Side-chain choices for a nanobody against adenosylmethionine decarboxylase

The surface this nanobody covers is a helical stretch and a neighbouring strand, with loops at the edges. Leucines and an isoleucine make its middle hydrophobic, while an aspartate and an arginine put charge at one side. It belongs to adenosylmethionine decarboxylase from Hyphomicrobiales, an enzyme of polyamine synthesis. All structures and binding changes here are computed, and none has been checked by measurement.

Target sequence: MNNARFLTDSRRIIKALRQASKDAHANLLAVHHHIFTPDGGVTAFALLAESHISIHTWPESSYAALDIFMCGACDPLACLPALTSALLPSRLVITRVMRGIASCEALALASD

Starting nanobody: EVQLVESGGGLVQAGGSLRLSCVASGIILREHVIAWYRQPPGNERDWVATIDSRSTAYADSVKGRFTVSRDNAKNTLYLQMNSLEPEDTATYYCWDLQNNIWGQGTLVTVSS

A model of the two together, with the target as the first chain:
């Protein structure tokens, strides 16, 4: 579903970021967000120890982009249930990237 | 056309085991992020496990009891369920997150 209603729901998005961090057993340090006028797009960022999760929504385009970057024992796959439940995307494009010489992985997600 | 077909469900006594299969056509499973979900009677779908080319993540409620594996030659994903309990009773689905395609589901009933 590409329903613009969910793309403007900052409380739902923030709750999803907290749950995704918990599911991945990540050390959540802070969550920040901003709501843009007039379309209600949300930028939200979960600051984690040596990791992060970000989401940007464009309700006017029925589009969202997410980045999940995690190092160490945390697995970004564990974040997907909470994030997909919050956005209910009709289609999800996933790009997976290994980074650096350490065990860091990024998942870049786009919903349309 | 992408299709996912689950099988292997049935009636089993508590403490027993079952292995579910998810056979894919129209995609190459190892190139996609695939999840197992379950829907208990009268409830919403709950996440069980997610697998990509590299790793598998599990919901806390099934860790240590359930194992996902993949047979690339058969383009088939497996869910090995051990130490089953009545609360594991549900219809089990596989889901291609990238194409947003669900299988039809296979019913697992765990009796006491």
């Amino acid at each position: 579903m590409n329903n613009a209603r969910f793309l403007t729901d900052s409380r739902r998005i923030i709750k999803a970021l907290r749950q995704a961090s918990k599911d991945a057993h990540a050390n959540l340090l802070a969550v920040h967000h901003h709501i843009f006028t007039p379309d209600g797009g949300v930028t939200a960022f979960a600051l984690l120890a040596e990791s992060h999760i970000s989401i940007h929504t464009w309700p006017e385009s029925s589009y969202a982009a997410l980045d999940i970057f995690m190092c160490g024992a945390c697995d970004p796959l564990a974040c997907l249930p909470a994030l997909t439940s919050a956005l209910l995307p009709s289609r999800l494009v996933i790009t997976r990237v290994m980074r650096g010489i350490a065990s860091c992985e990024a998942l870049a997600l786009a919903s349309d | 056309e992408v299709q996912l077909v689950e099988s292997g469900g049935g009636l089993v006594q508590a403490g027993g085991s079952l292995r579910l299969s998810c056979v894919a056509s129209g995609i190459i499973l190892r190139e996609h992020v695939i999840a197992w979900y379950r829907q208990p009677p009268g409830n919403e779908r709950d996440w069980v496990a997610t697998i990509d080319s590299r790793s598998t993540a599990y919901a806390d409620s099934v860790k240590g009891r359930f194992t996902v594996s993949r047979d690339n030659a058969k383009n088939t994903l497996y869910l090995q369920m051990n130490s089953l309990e009545p609360e594991d009773t549900a219809t089990y689905y596989c889901w291609d997150l990238q194409n947003n395609i669900w299988g039809q589901g296979t019913l697992v009933t765990v009796s006491s």

Residues are numbered sequentially along each chain, without an antibody numbering scheme. In the starting model, the binder's CDR2 gathers around target L77, with a salt bridge from binder D52 to target R96. CDR1 contributes V33, which rests on target I94, and CDR3 reaches target L80, T84, P89, S90 and I94. From the framework, W47 lies against target A78 and P81, and D60 hydrogen-bonds to target H25. Each mutant adds one substitution to the running best, initially this design, and is compared with it.

Mutant 1. N to Y at position 100, in CDR3, is predicted to bind more weakly. The asparagine hydrogen-bonds to the backbone of target P89 and lies against S90. The tyrosine mutant cannot be placed reliably, so its contacts are unknown. A large ring may suit this loop edge less well than a compact amide.

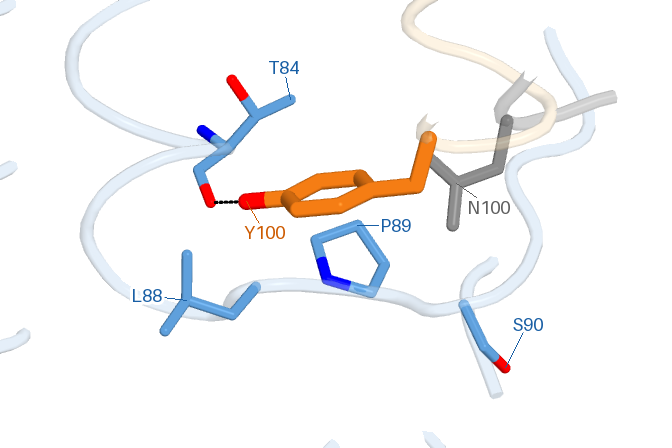
N to Y at position 100 near target T84, L88, P89 and S90, with the old side chain gray, the new one orange and target residues blue. In every panel, a dashed line is a polar contact in that particular model; only those that persist from model to model count as bonds in the text.

Mutant 2. V to I at position 33, in CDR1, leaves predicted binding about the same. Valine touches target I94, and isoleucine, one carbon larger, also reaches L77 and L80. The hydrophobic patch seems to accept either, so additional contacts need not bring a gain. The running best keeps valine.

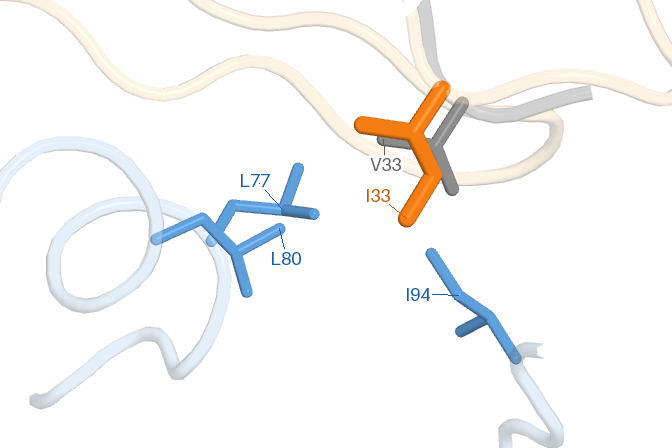
V to I at position 33, with target L77, L80 and I94.

Mutant 3. With Q to F at position 98, in CDR3, the nanobody is predicted to bind much more weakly. Glutamine lies against target I94, a seemingly reasonable partner for phenylalanine, but the mutant yields no dependable model of the complex. Perhaps a rigid ring cannot fit where a flexible side chain does.

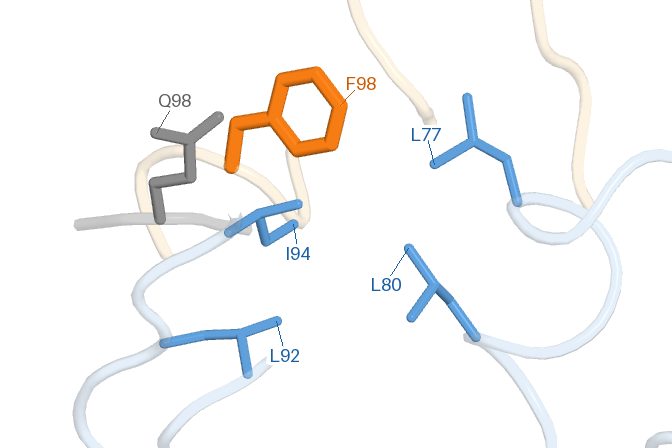
Q to F at position 98, with target L77, L80, L92 and I94.

Mutant 4. T to R at position 50, in CDR2, is predicted to bind more weakly. Threonine sits against target L77, and where the arginine mutant would sit is uncertain. A long, charged side chain is plausibly a poor replacement for a short, branched one beside a leucine.

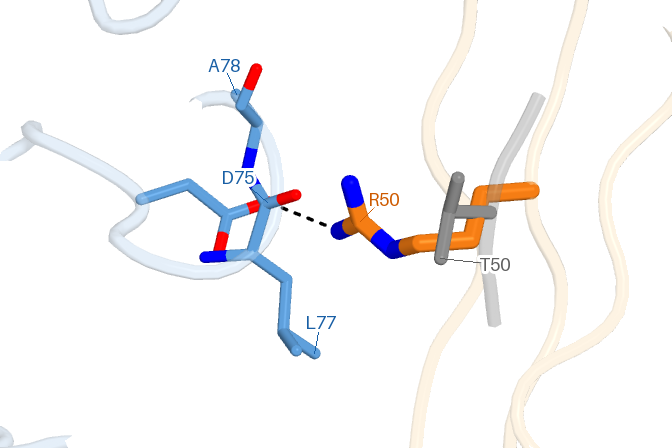
T to R at position 50, with target D75, L77 and A78.

Mutant 5. T to L at position 56, also in CDR2, gives a nanobody predicted to bind more weakly. Threonine only grazes target D75 and L77, and the leucine mutant settles into no clear binding arrangement. With so little contact to lose, the cost may come from accommodating a larger side chain in the loop.

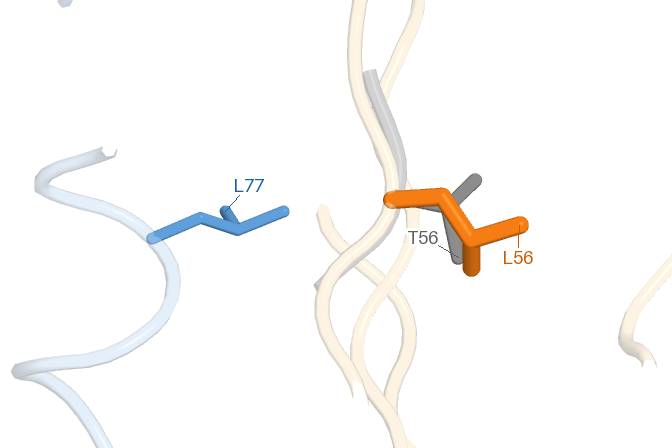
T to L at position 56, with target L77.

Mutant 6. D to W at position 52, in CDR2, is predicted to bind more weakly. Aspartate contacts target L77 and R96 and forms a salt bridge with the arginine. No trustworthy placement emerges for the mutant, but tryptophan is bulky and uncharged, so losing the charge pair is a likely contributor.

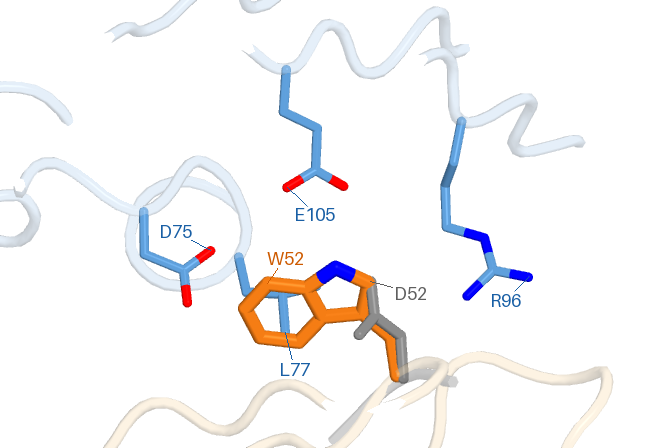
D to W at position 52, laid onto the earlier design's pose, with target D75, L77, R96 and E105.

Mutant 7. T to A at position 56 is predicted to bind more tightly. Alanine skims target D75 and L77 just as threonine does, while nearby binder R54 gains contact with target R96. Taken with the leucine result, this suggests that a small side chain lets CDR2 settle better. The mutant becomes the running best.

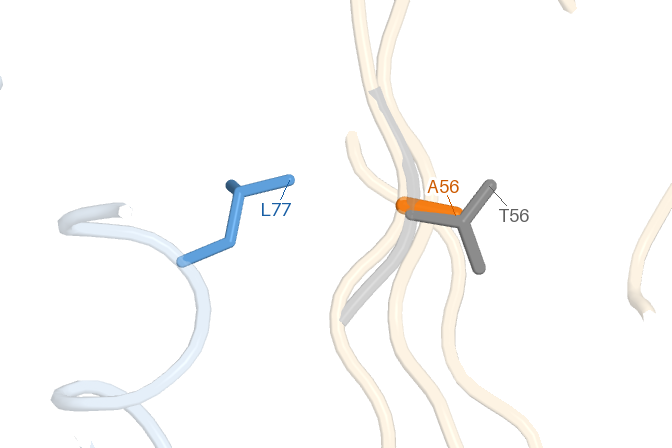
T to A at position 56, with target L77.

Mutant 8. L to M at position 97, in CDR3, makes no appreciable difference to predicted binding. Both side chains rest on target L80, as is reasonable for hydrophobic residues of similar size. Binder S55 picks up a hydrogen bond to target R96, without a net benefit. Leucine stays in the running best.

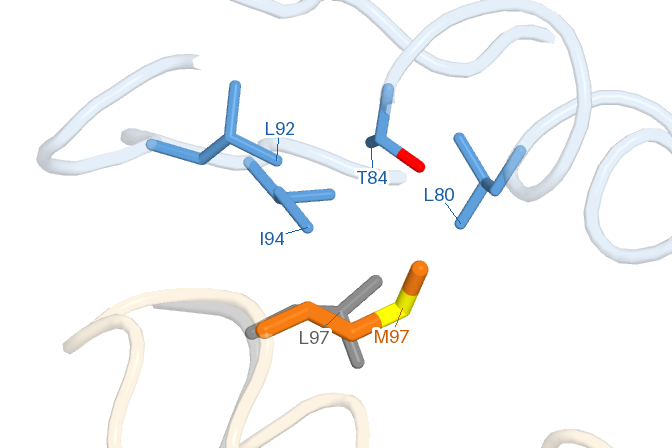
L to M at position 97, with target L80, T84, L92 and I94.

Mutant 9. After A to I at position 56, the nanobody is predicted to bind more weakly. Isoleucine retains the faint contact with target L77 and loses the one with D75. Alanine has now outperformed threonine and isoleucine, and leucine fares worse than threonine, which supports a preference for small size here.

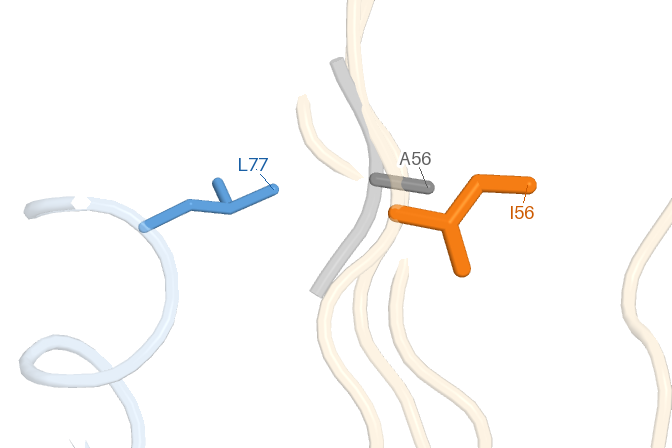
A to I at position 56, with target L77.

Mutant 10. N to S at position 99, in CDR3, is predicted to bind more tightly. Asparagine has no consistent contact with the target, and serine only brushes S90. So faint a contact does not explain the gain, which may come from the shape of the loop. This mutant, carrying A56 and S99, becomes the running best.

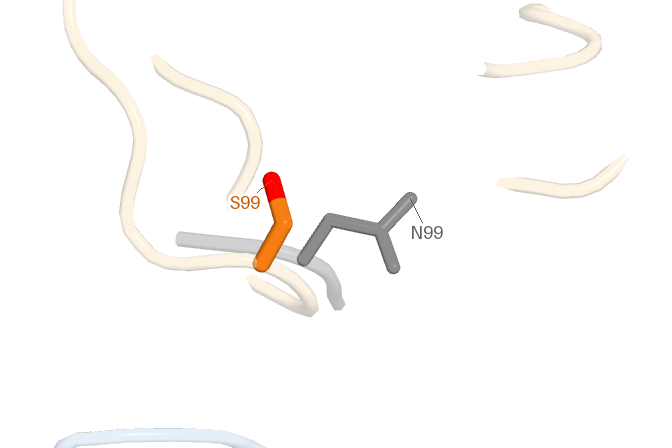
N to S at position 99, with no target residue close enough to be drawn.

Mutant 11. S to R at position 55, in CDR2, is predicted to bind more weakly. In the running best, serine hydrogen-bonds to target D75 and R96. Arginine instead forms salt bridges with D75 and E105 and touches L77. Elsewhere, binder Y37, W47 and L97 gain contacts with target P81, D23 and T84 respectively, while binder R54 loses target M98. These scattered changes suggest that the nanobody shifts to make room, and that the new charge pairs do not repay the loss of serine's fit.

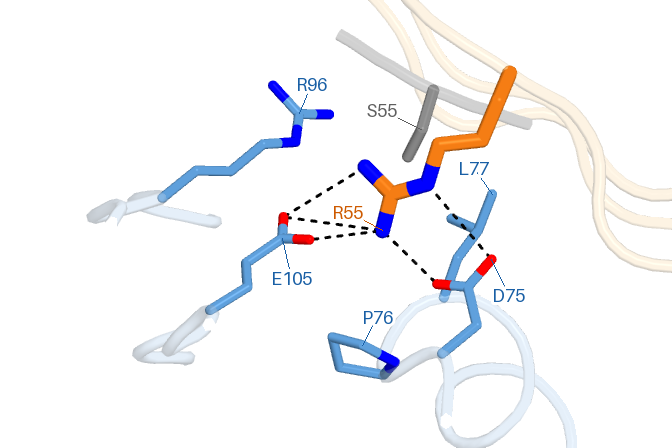
S to R at position 55, with target D75, P76, L77, R96 and E105.

Mutant 12. A to K at position 57, in CDR2, is predicted to bind far more weakly. Alanine nestles against L77 and A78 of the target helix, and the lysine mutant has no well-defined position on the target. There is probably too little room for a long, charged side chain.

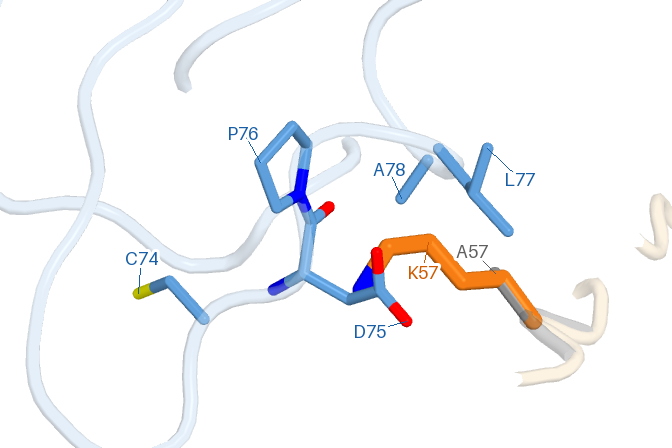
A to K at position 57, laid onto the earlier design's pose, with target C74, D75, P76, L77 and A78.

Mutant 13. L to V at position 97 is predicted to bind more tightly. Valine gives up leucine's contact with target L80 and only lightly touches T84, L92 and I94, so the contacts offer no direct explanation. Since methionine performs like leucine, one possibility is that a shorter side chain lets CDR3 lie more comfortably against the target. V97 joins A56 and S99 in the running best.

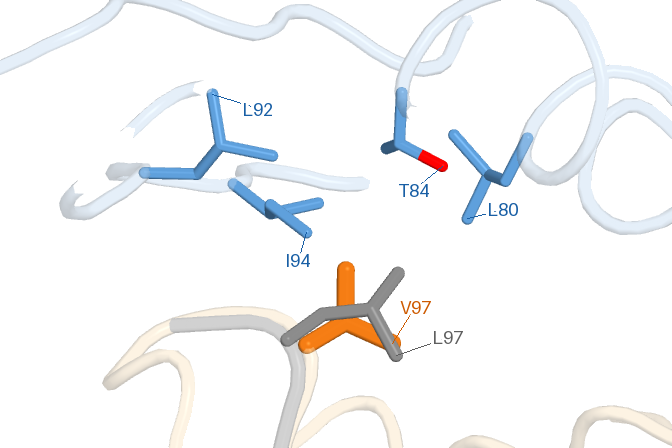
L to V at position 97, with target L80, T84, L92 and I94.

Mutant 14. S to F at position 55 yields a mutant predicted to bind much more weakly. The ring lies against target R96 and E105 but cannot make serine's hydrogen bonds to D75 and R96, and binder T50 loses contact with target L77. As with arginine, a large side chain here appears to disturb the seating of CDR2.

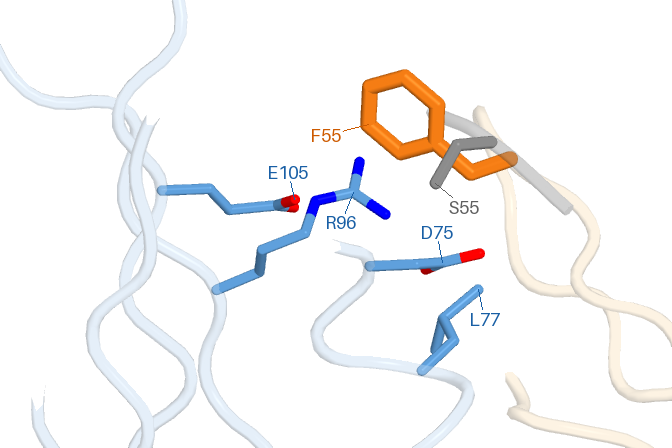
S to F at position 55, with target D75, L77, R96 and E105.

Mutant 15. I to F at position 51, in CDR2, is predicted to bind more weakly. Both residues make only marginal contact with target L77, which leaves the loss unexplained. This position usually faces into a nanobody's core, so the ring may alter the support beneath the loop.

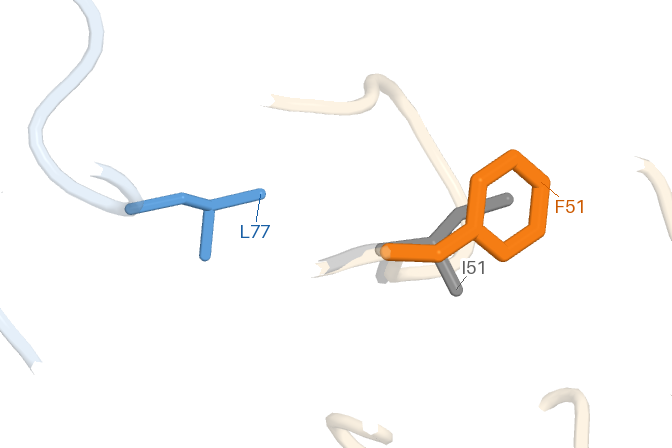
I to F at position 51, with target L77.

Mutant 16. With T to S at position 50, the nanobody is predicted to bind far more weakly. Removing a single methyl group reduces firm contact with target L77 to a graze, and a new contact between binder V33 and that leucine does not compensate. Since arginine also fares poorly, the site seems to need threonine's particular size and shape.

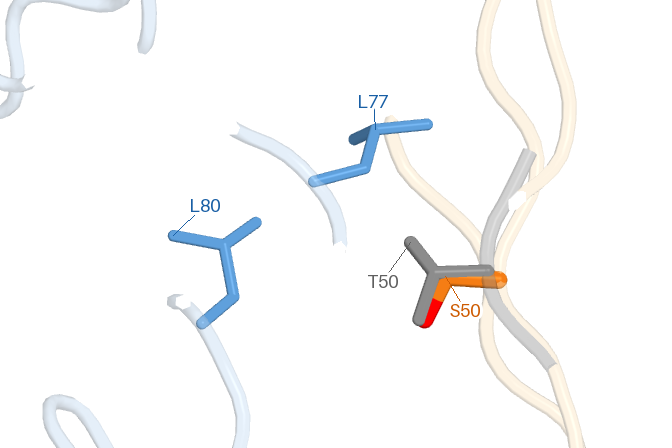
T to S at position 50, with target L77 and L80.

Mutant 17. D to P at position 52 is predicted to bind much more weakly. Aspartate touches target L77 and pairs with R96, whereas the proline mutant cannot be positioned with confidence. Like tryptophan, proline removes the charge needed for the salt bridge, and its constrained backbone may also distort CDR2.

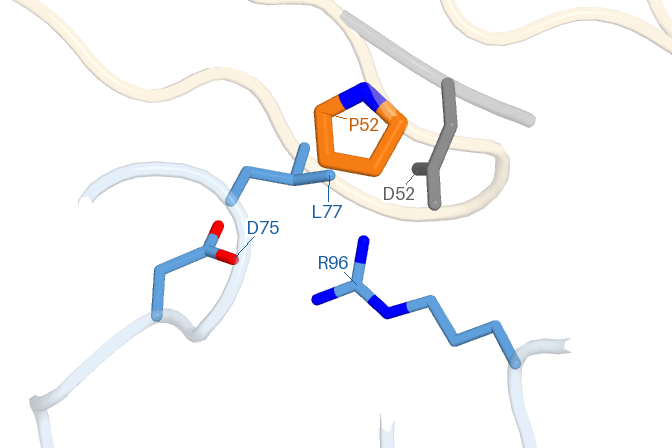
D to P at position 52, laid onto the earlier design's pose, with target D75, L77 and R96.

Mutant 18. N to F at position 100 is predicted to bind far more weakly. In the running best, asparagine now only skims target P89 and S90, while phenylalanine presses against P89, S90, R91 and L92. The broader contact does not account for the loss. Together with the tyrosine result, it suggests that an aromatic ring here interferes with how CDR3 sits.

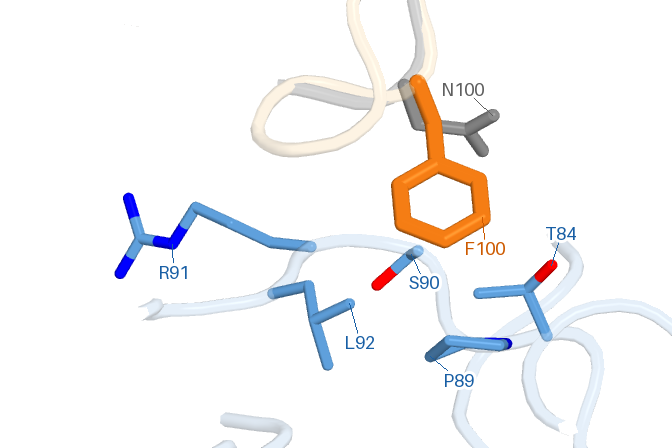
N to F at position 100, with target T84, P89, S90, R91 and L92.

The best design overall is mutant 13, which carries T to A at position 56, L to V at position 97 and N to S at position 99. It is predicted to bind much more tightly than the starting nanobody, although its modelled interface is only moderately certain.

Final nanobody: EVQLVESGGGLVQAGGSLRLSCVASGIILREHVIAWYRQPPGNERDWVATIDSRSAAYADSVKGRFTVSRDNAKNTLYLQMNSLEPEDTATYYCWDVQSNIWGQGTLVTVSS

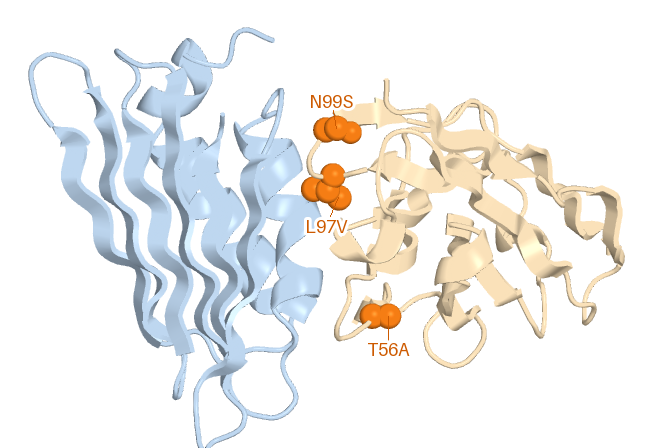
The whole final complex, with the target pale blue, the binder pale orange and the side chains that differ from the start as orange spheres.

On this target, the predictions favor a close fit around L77 and polar partners for D75 and R96. CDR2 supplies both: a short, branched T50 and a small A57 against the helix, a negative D52 for the salt bridge to target R96, and a small S55 hydrogen-bonding to target D75 and R96. Binder R54 lies against target R96 and M98. Along the strand, target I94 takes valine or isoleucine at binder position 33, together with the flexible Q98, whose backbone hydrogen-bonds to that of target L92 in the final model. Binder W47, D60 and W95 retain their contacts but are never varied.

At positions that make little contact, the predictions favor smaller side chains: alanine at 56, valine at 97 and serine at 99. They disfavor trimming T50, removing the charge at 52, placing long positive side chains at 50, 55 or 57, enlarging 56, and introducing aromatic rings at 51, 52, 55, 98 or 100. In these models, preserving the fit of the loops appears to matter more than adding contacts.